# Fitting an antibody to a greasy, charged face of Cas2

How does an antibody cover a patch of exposed hydrocarbon while satisfying the charges scattered around it? That was the problem posed by the CRISPR-associated endoribonuclease Cas2 from Bacillota, where nonpolar strand residues lay beside a glutamate, a lysine-bearing loop and a hydrophobic tail.

The target sequence: MFVIVAYDVSSSRGTKIMKICRKYLHHVQKSVFEGTITEAKLKQLQRELKNTLIPDLDKVSIYCLDSIKYASKIQIGAVEDMDIFL

The starting antibody Fv: VH: EVQLVESGGGVVQPGGSLRLSCAASGFTSGVLFMSWIRQAPGKGLEWVSGILATGSRKYYRDSVKGRFTISRDNSRKTLYLQMNSLRAEDTAVYYCARFALRLSESDDGDYWGQGTTVTVSS VL: DIVMTQTPLSLPVTPGEPASISCRSNQDLLNSNGNNLLEWYLQKPGQSPRLLIYKASNRFSGVPDRFSGSGAGTDFTLRISRVEAEDVGVYYCMQALQAPLTFGQGTKVDIK

Here is the predicted structure of the unmutated complex.
């Protein structure tokens, strides 16, 4: 499946989150990664991110595209909406 | 409020070029798939090109491949369509559309501009 | 390319009567998640198109409940239970399964 990962984390954790994402996906913009990933690898990525971020401060959104314009969203960390990037 | 404003249309001779711009403002949500859709006078809608919000994936209808280039500048919140080697059949109103990424339980709206007119004639 | 075929292309109506528009694709529009990726749009005279129905049967927010979508696979229908004068315009189906995104030819709905 094709996924887009966007994160908003403190600069002190930014490098660590980036290194985690780079194991699975391609870096395309500041704090944005994307690529094709298996469901199993996606679950591994989610687990690594959950183990690294601080839930009350850090926010990671994962968009799983199932067509050219349809997706599902996985939210990790803070529940506040950060669905904006362009 | 969200607005999309197209510009750059005009009258051009066959073989000429135009660059369309779509300025976006007021966005508060979503990963976007942005598109250009055209409508020839008295005709139906025709999707021309699309681009993923990250810019990494670009799509074209076959009749414009190699002649048109879609691009985006996220810092300026602007979508572009560079149109080269224009033909009479490219004459249309060109709409910019922001297709909200439709999430499982989201009904985020699609936004369409008012269009910019391209006329290709001798 | 997925070809979308609408019938009828012209639909004169009397206010208060039902109306129905058919849309057929040359390929199955069912995605891997079990959703039929077919959309319906209305373009009122002098306006940009507006989304009415997504995923074949889901009414978009703010769309009156007299509009409904149905169908699956390759055959889809838009129904207007009681046509109103404001419903005049051109209706398009569109597949959202794969690039290039493709529209039907349009159905022009007019008052008799």
């Amino acid at each position: 499946m094709f996924v887009i990962v966007a994160y908003d984390v403190s600069s002190s954790r930014g490098t660590k989150i980036m290194k985690i994402c780079r194991k699975y996906l391609h870096h395309v913009q500041k704090s944005v990664f994307e690529g094709t990933i298996t469901e199993a690898k996606l679950k591994q990525l989610q687990r690594e991110l959950k183990n690294t971020l601080i839930p009350d401060l850090d926010k990671v959104s994962i968009y799983c595209l199932d067509s050219i314009k349809y997706a599902s969203k996985i939210q990790i960390g803070a529940v506040e909406d950060m669905d904006i990037f362009l | 409020e969200v607005q999309l404003v197209e510009s750059g249309g005009g009258v051009v001779q066959p073989g000429g070029s135009l660059r369309l711009s779509c300025a976006a403002s007021g966005f508060t949500s979503g990963v976007l798939f942005m598109s250009w859709i055209r409508q020839a006078p008295g005709k139906g809608l025709e999707w021309v090109s699309g681009i993923l919000a990250t810019g990494s994936r670009k799509y074209y209808r076959d009749s414009v491949k190699g002649r048109f280039t879609i691009s985006r500048d996220n810092s300026r919140k602007t979508l572009y369509l560079q149109m080269n080697s224009l033909r009479a059949e490219d004459t249309a109103v060109y709409y910019c559309a922001r297709f909200a990424l439709r999430l499982s339980e989201s009904d985020d709206g699609d936004y369409w501009g008012q269009g910019t007119t391209v006329t290709v004639s001798s | 390319d997925i070809v979308m075929t609408q019938t009828p292309l012209s639909l004169p109506v009397t206010p208060g009567e039902p109306a129905s528009i058919s849309c057929r694709s040359n390929q199955d529009l069912l995605n891997s998640n079990g959703n039929n990726l077919l959309e319906w749009y209305l373009q009122k005279p002098g306006q940009s198109p507006r989304l009415l129905i997504y995923k074949a049967s889901n009414r978009f927010s703010g769309v009156p409940d007299r509009f409904s979508g149905s169908g699956a696979g390759t055959d889809f229908t838009l129904r207007i239970s009681r046509v109103e004068a404001e419903d005049v315009g051109v209706y398009y189906c569109m597949q959202a399964l794969q690039a290039p995104l493709t529209f039907g030819q349009g159905t022009k709905v007019d008052i008799k």

Every structure and binding outcome here was computed, and none was measured. Numbering runs sequentially along each chain. Antibody residues carry the label VH or VL, and unlabelled residues belong to Cas2.

The starting design was the first lead. Its CDR-H2 lay across F2, I4 and E34, CDR-H1 reached the tail at F85 and L86, and CDR-H3 joined VL around the loop from D66 to Y70. Each variant was built on the current lead and compared with it.

## VH T to Y at position 28

This CDR-H1 replacement scored level with the current lead. The threonine had no steady partner, and the larger tyrosine only grazed D83 and L86, apparently too lightly to matter.

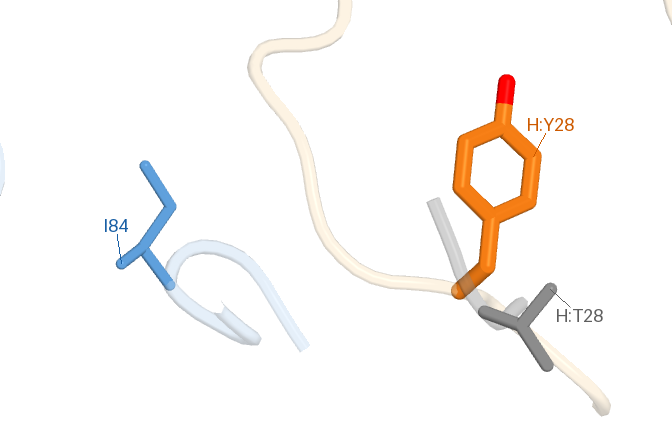
VH T to Y at position 28 near Cas2 I84, with the old side chain gray, the new one orange and target residues blue. Dashes in these pictures mark polar contacts in a single prediction; some don't hold up in repeat predictions, and the text doesn't count them.

## VH T to S at position 54 and R to L at position 57

These CDR-H2 replacements left predicted binding about unchanged. Serine lost threonine's contacts with I4 and Q29 but still hydrogen-bonded to E34. Leucine rested on F2 as arginine had, suggesting that hydrocarbon was enough for that contact.

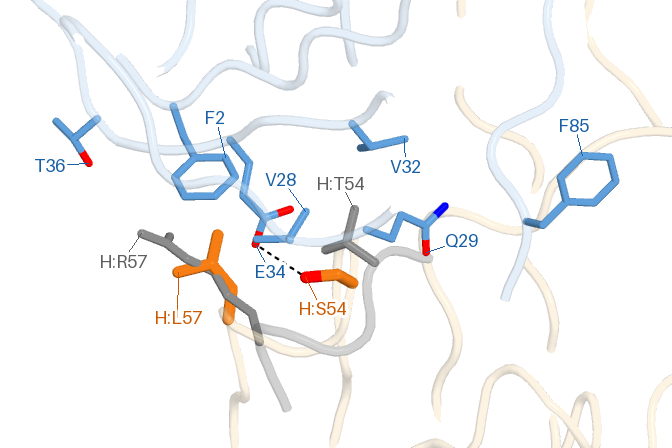
VH T to S at position 54 and R to L at position 57, with Cas2 F2, V28 and E34.

## VH L to Q at position 101 and D to L at position 110

The prediction put this CDR-H3 pair even with the current lead. Glutamine kept leucine's contacts with Y70 and A71 but lost Y63 and K69. Removing the aspartate broke a salt bridge to K69, which seemed dispensable, although new hydrogen bonds to the tail may have compensated.

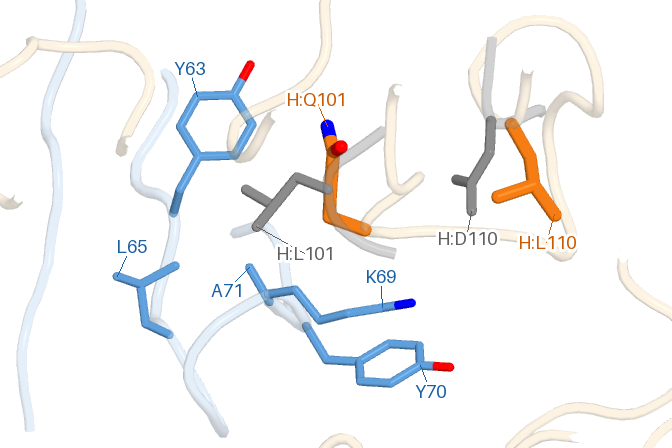
VH L to Q at position 101 and D to L at position 110, with Cas2 Y63, K69, Y70 and A71.

## VH V to L at position 31

By the model, this variant was about as likely to bind as the current lead. Valine in CDR-H1 had nestled against Y63 and F85, whereas the longer leucine merely brushed F85 and L86. Extra length bought no extra packing.

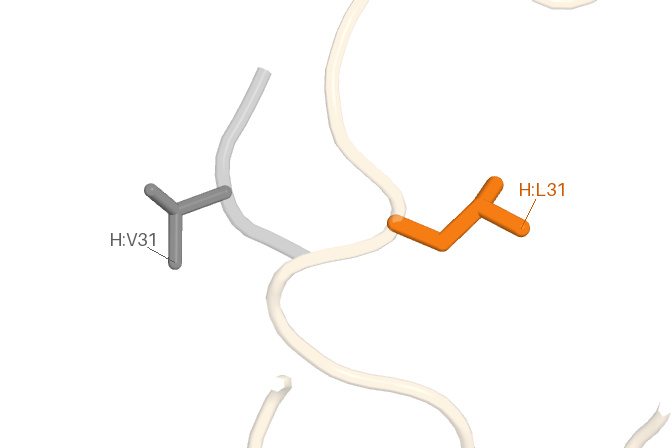
VH V to L at position 31, with the old binder laid onto the new pose and no Cas2 residue close enough to draw.

## VH F to V at position 33 and L to T at position 101

Together these scored about the same as the current lead. Valine kept the phenylalanine's contact with I68 but no longer reached K69. Threonine only skimmed K69 and A71, where leucine had also covered Y63 and Y70. The smaller side chains were tolerated, but neither was kept.

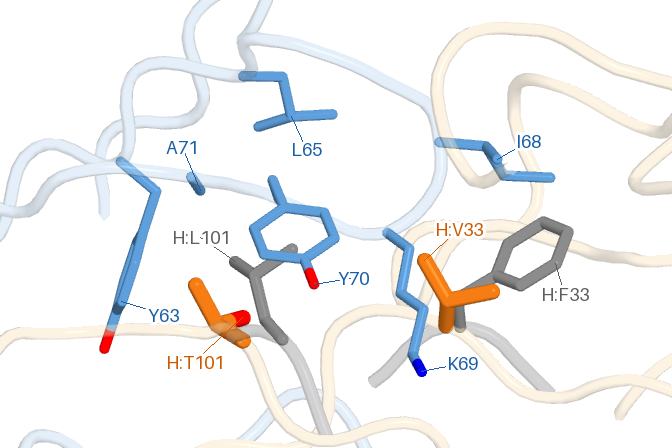
VH F to V at position 33 and L to T at position 101, with Cas2 Y63, I68, K69 and A71.

## VH Y to F at position 59 and F to Y at position 99

Predicted binding held steady. One ring lost a hydroxyl and the other gained one, yet VH F59 still met I68 and VH Y99 still met K69. CDR-H3 let go of A71 without evident cost, and the starting design remained the current lead.

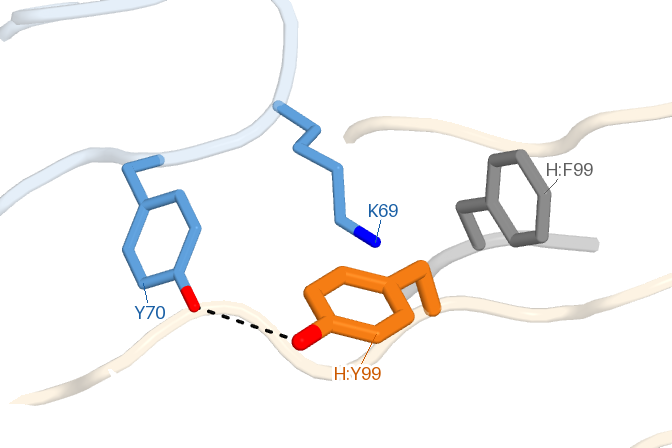
VH F to Y at position 99 beside Cas2 K69 and Y70.

## VH T to D at position 54 and L to I at position 101

This variant came out far behind in the prediction, and the model could not place it reliably. The threonine had touched I4 and V28 and hydrogen-bonded to E34, so aspartate plausibly set one negative charge against another in greasy surroundings. The branched isoleucine may also have fitted poorly beside Y63 and A71.

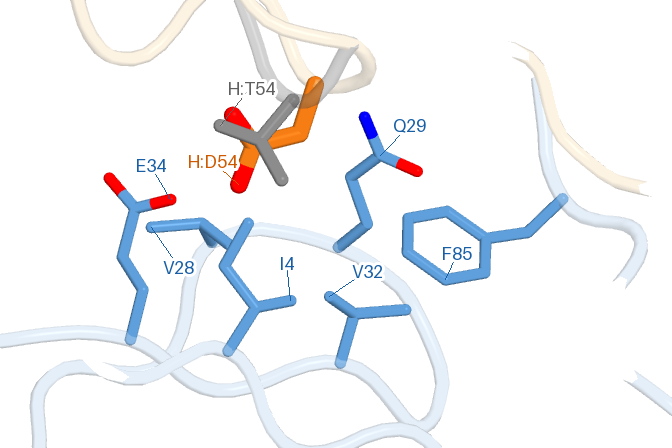
VH T to D at position 54, laid onto the earlier design's pose, with Cas2 I4, V28 and E34.

## VH A to P at position 53 and R to Q at position 102

This pair was predicted to boost binding and became the current lead. Alanine had touched F85, while proline lay against I4 and L86, and CDR-H1 gained backbone hydrogen bonds to L86. Glutamine gave up arginine's backbone bonds and Y70 contact, only grazing Y63, A71 and K73, but it removed a positive charge close to K69. Better nonpolar fit, less repulsion or both could explain the gain.

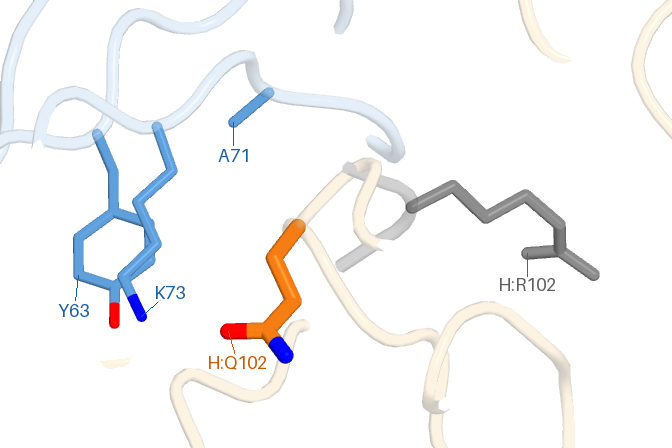
VH R to Q at position 102, with the old binder laid onto the new pose, near Cas2 Y63, A71 and K73.

## VH F to T at position 33 and VL E to K at position 39

The variant scored far below the current lead, with no trustworthy bound arrangement. The glutamate in CDR-L1 had formed a salt bridge with K69 and a hydrogen bond with Y70, so lysine probably turned attraction into repulsion. Threonine also put a polar group where phenylalanine had met I68, and its share of the loss was not isolated.

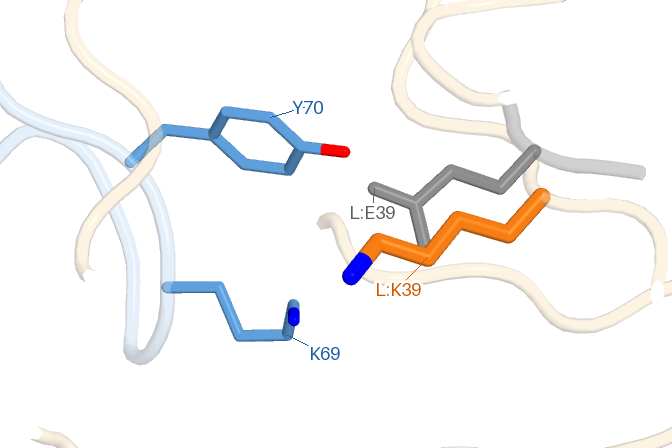
VL E to K at position 39 with Cas2 K69 and Y70.

## VH M to Q at position 34

By the model, this single replacement made the antibody more likely to bind, and it was carried forward. Neither side chain touched Cas2 steadily. VH F33 regained K69, while VH L32 lost its hold on the tail and VH D110 lost its salt bridge. These contacts did not explain the gain, which may have arisen indirectly through the shape of CDR-H1.

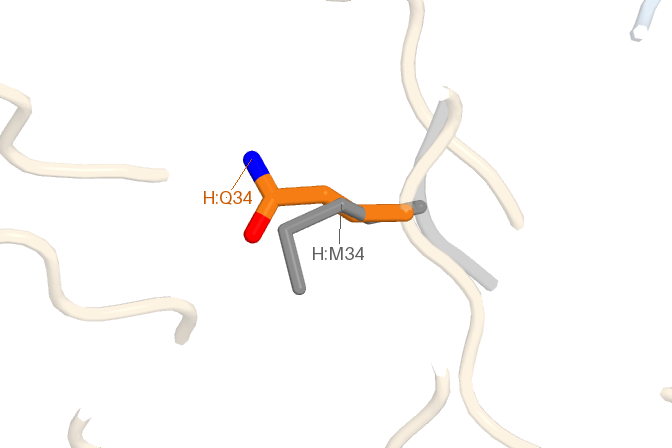
VH M to Q at position 34, with no Cas2 residue close enough to draw.

## VH R to L at position 57 and L to E at position 103

These replacements were predicted to diminish binding sharply. Leucine again preserved the F2 contact. Glutamate, however, abandoned the Y70 ring that VH L103 had covered and scarcely reached A71, while VH V31 and VH P53 slipped off L86. Since VH L57 had been tolerated in an earlier pair, the new charge was the likelier cause.

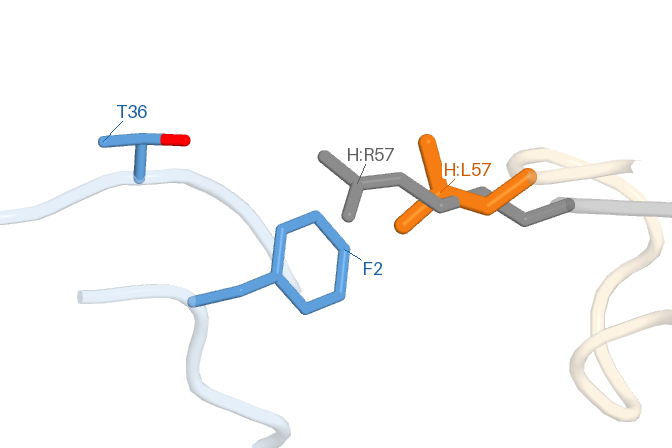
VH R to L at position 57 beside Cas2 F2 and T36.

## VH L to N at position 103 and VL N to V at position 31

This pair came out behind in the prediction, and the pose shifted. VL position 31 only brushed D66, before and after. Asparagine in CDR-H3 left Y70 for faint contacts with A71, S72 and K73, again suggesting that a polar side chain was a poor substitute for leucine there.

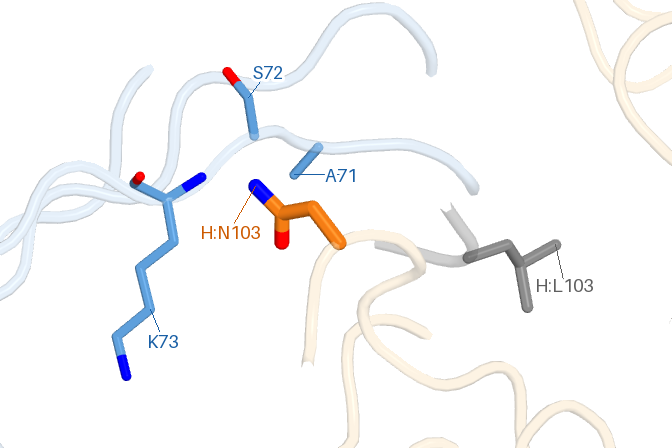
VH L to N at position 103, with the old binder laid onto the new pose, near Cas2 A71, S72 and K73.

## VH A to Y at position 100 and VL A to N at position 96

The model judged this variant less likely to bind. Tyrosine, much like the alanine before it, made only glancing contact with the K69 loop. Asparagine in CDR-L3 stayed against K69 and Y70, but its backbone hydrogen bond moved from S67 to I68. VL gained other contacts, so the loss had no obvious explanation, though both larger residues may have crowded the loop.

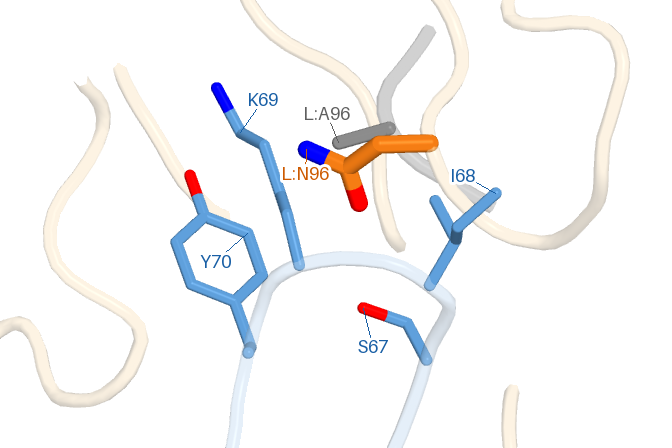
VL A to N at position 96 with Cas2 S67, I68, K69 and Y70.

## VL N to W at position 31 and M to L at position 94

These two scored below the current lead. Tryptophan leaned on D66 and hydrogen-bonded to its backbone, where asparagine had hardly reached it. Leucine, like methionine, only grazed K69, and VH L52 lost L65. Covering an aspartate with a large ring may have cost more in lost hydration than it returned.

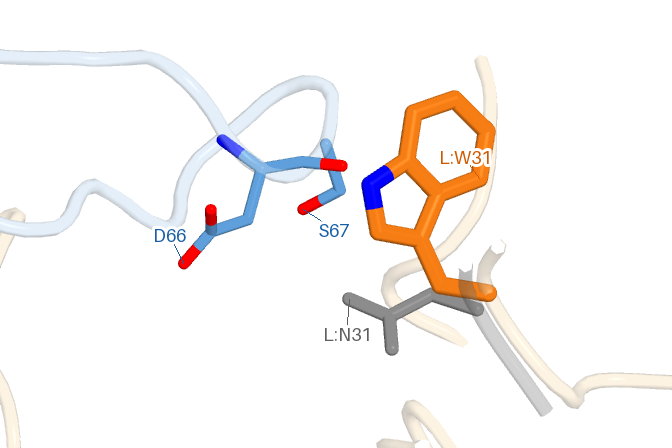
VL N to W at position 31 beside Cas2 D66 and S67.

## VH F to L at position 99 and L to F at position 103

This exchange made no clear difference to predicted binding and was not kept. Leucine took over the contact with K69, and phenylalanine the one with Y70. Both positions seemed to accept either aliphatic or aromatic hydrocarbon.

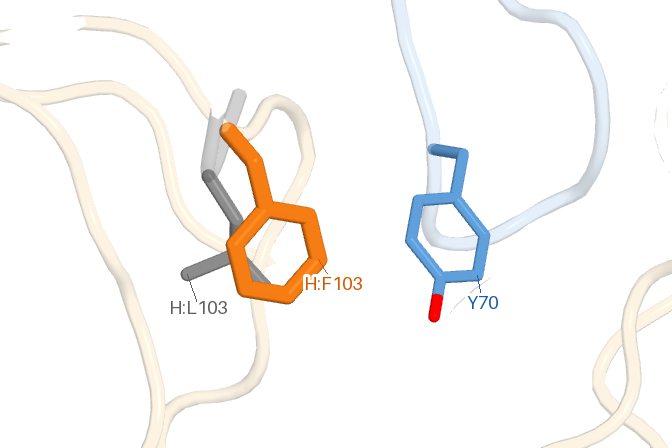
VH L to F at position 103 against Cas2 Y70.

## VH S to G at position 56 and Q to D at position 102

In the prediction, this variant fell behind. Glycine had no hydroxyl to keep serine's hydrogen bond with E34. Aspartate lost the contact that glutamine now made with K73 and formed no salt bridge despite its opposite charge. Either loss could have been responsible.

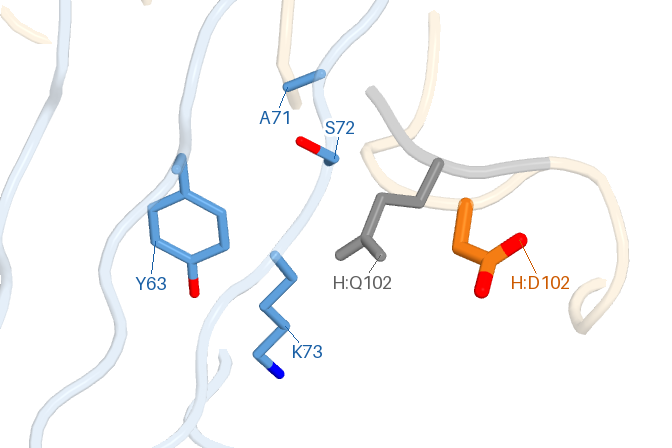
VH Q to D at position 102 near Cas2 Y63, A71, S72 and K73.

## VH F to Y at position 99 and Q to R at position 102

The combination was predicted to diminish binding. Tyrosine stayed on K69 as phenylalanine had, but the restored arginine lost glutamine's K73 contact and found no stable partner. VH V31 and VH P53 also left L86. A positive charge near two target lysines was the more plausible liability.

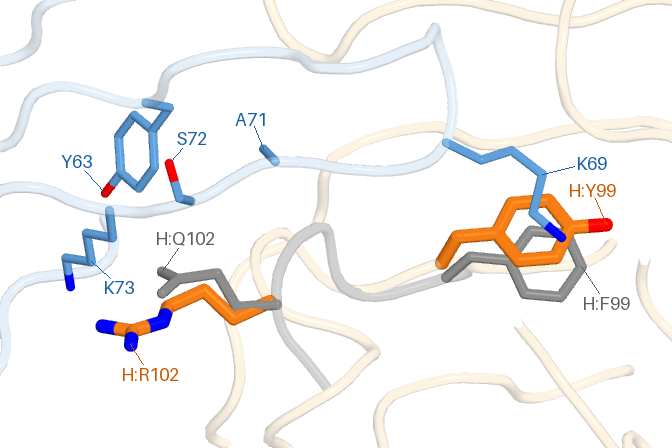
VH F to Y at position 99 and Q to R at position 102, with Cas2 K69, A71 and K73.

## VH F to V at position 33 and F to Y at position 99

This variant scored above the current lead and replaced it. Valine kept I68 and released K69, while tyrosine held K69 as phenylalanine had. At the tail, VH L32 recovered its F85 contact and its backbone bond to L86, and VH N74 reached F85. Each replacement had appeared before in pairs that brought no gain, so the benefit may have depended on their combination or on the intervening changes.

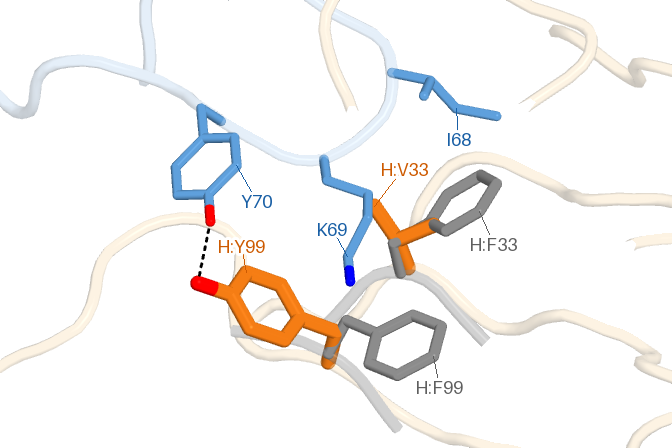
VH F to V at position 33 and F to Y at position 99, with Cas2 I68, K69 and Y70.

## What this face of Cas2 wants

That last variant was the best overall, and it came out far ahead of the starting design, with a confidently predicted interface. Its five replacements were all in VH: F to V at position 33, M to Q at position 34, A to P at position 53, F to Y at position 99 and R to Q at position 102.

Its sequence: VH: EVQLVESGGGVVQPGGSLRLSCAASGFTSGVLVQSWIRQAPGKGLEWVSGILPTGSRKYYRDSVKGRFTISRDNSRKTLYLQMNSLRAEDTAVYYCARYALQLSESDDGDYWGQGTTVTVSS VL: DIVMTQTPLSLPVTPGEPASISCRSNQDLLNSNGNNLLEWYLQKPGQSPRLLIYKASNRFSGVPDRFSGSGAGTDFTLRISRVEAEDVGVYYCMQALQAPLTFGQGTKVDIK

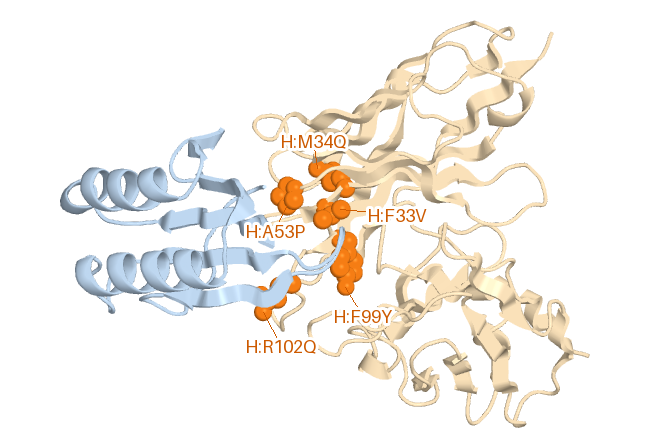
The whole final complex, with Cas2 pale blue, the antibody pale orange and side chains that differ from the start as orange spheres.

Around the target's loop, the predictions favored an acidic VL E39 to meet K69 and Y70, a compact VL A96, and nonpolar cover for I68 from VH V33, VH Y59 and VL L101. VH Y99 lay along K69, and VH L101 spanned Y63, L65 and A71, although that position tolerated some polar substitutes. Neutral glutamine suited VH position 102, beside K73. Hydrocarbon was favored at VH position 103, even though its Y70 contact did not persist in the best design.

On the strands, the predictions favored small hydroxyl side chains at VH positions 54 and 56 for E34, with VH P53 against I4 and L86. CDR-H1 held the tail through backbone hydrogen bonds and packing on F85 and L86, and VH Q34 helped without touching the target.

The things to avoid were inferred from paired replacements and so were less certain: a positive charge facing K69, a negative one facing E34, either charge at VH position 102, polar residues at VH position 103, and added bulk around the loop from D66 to Y70.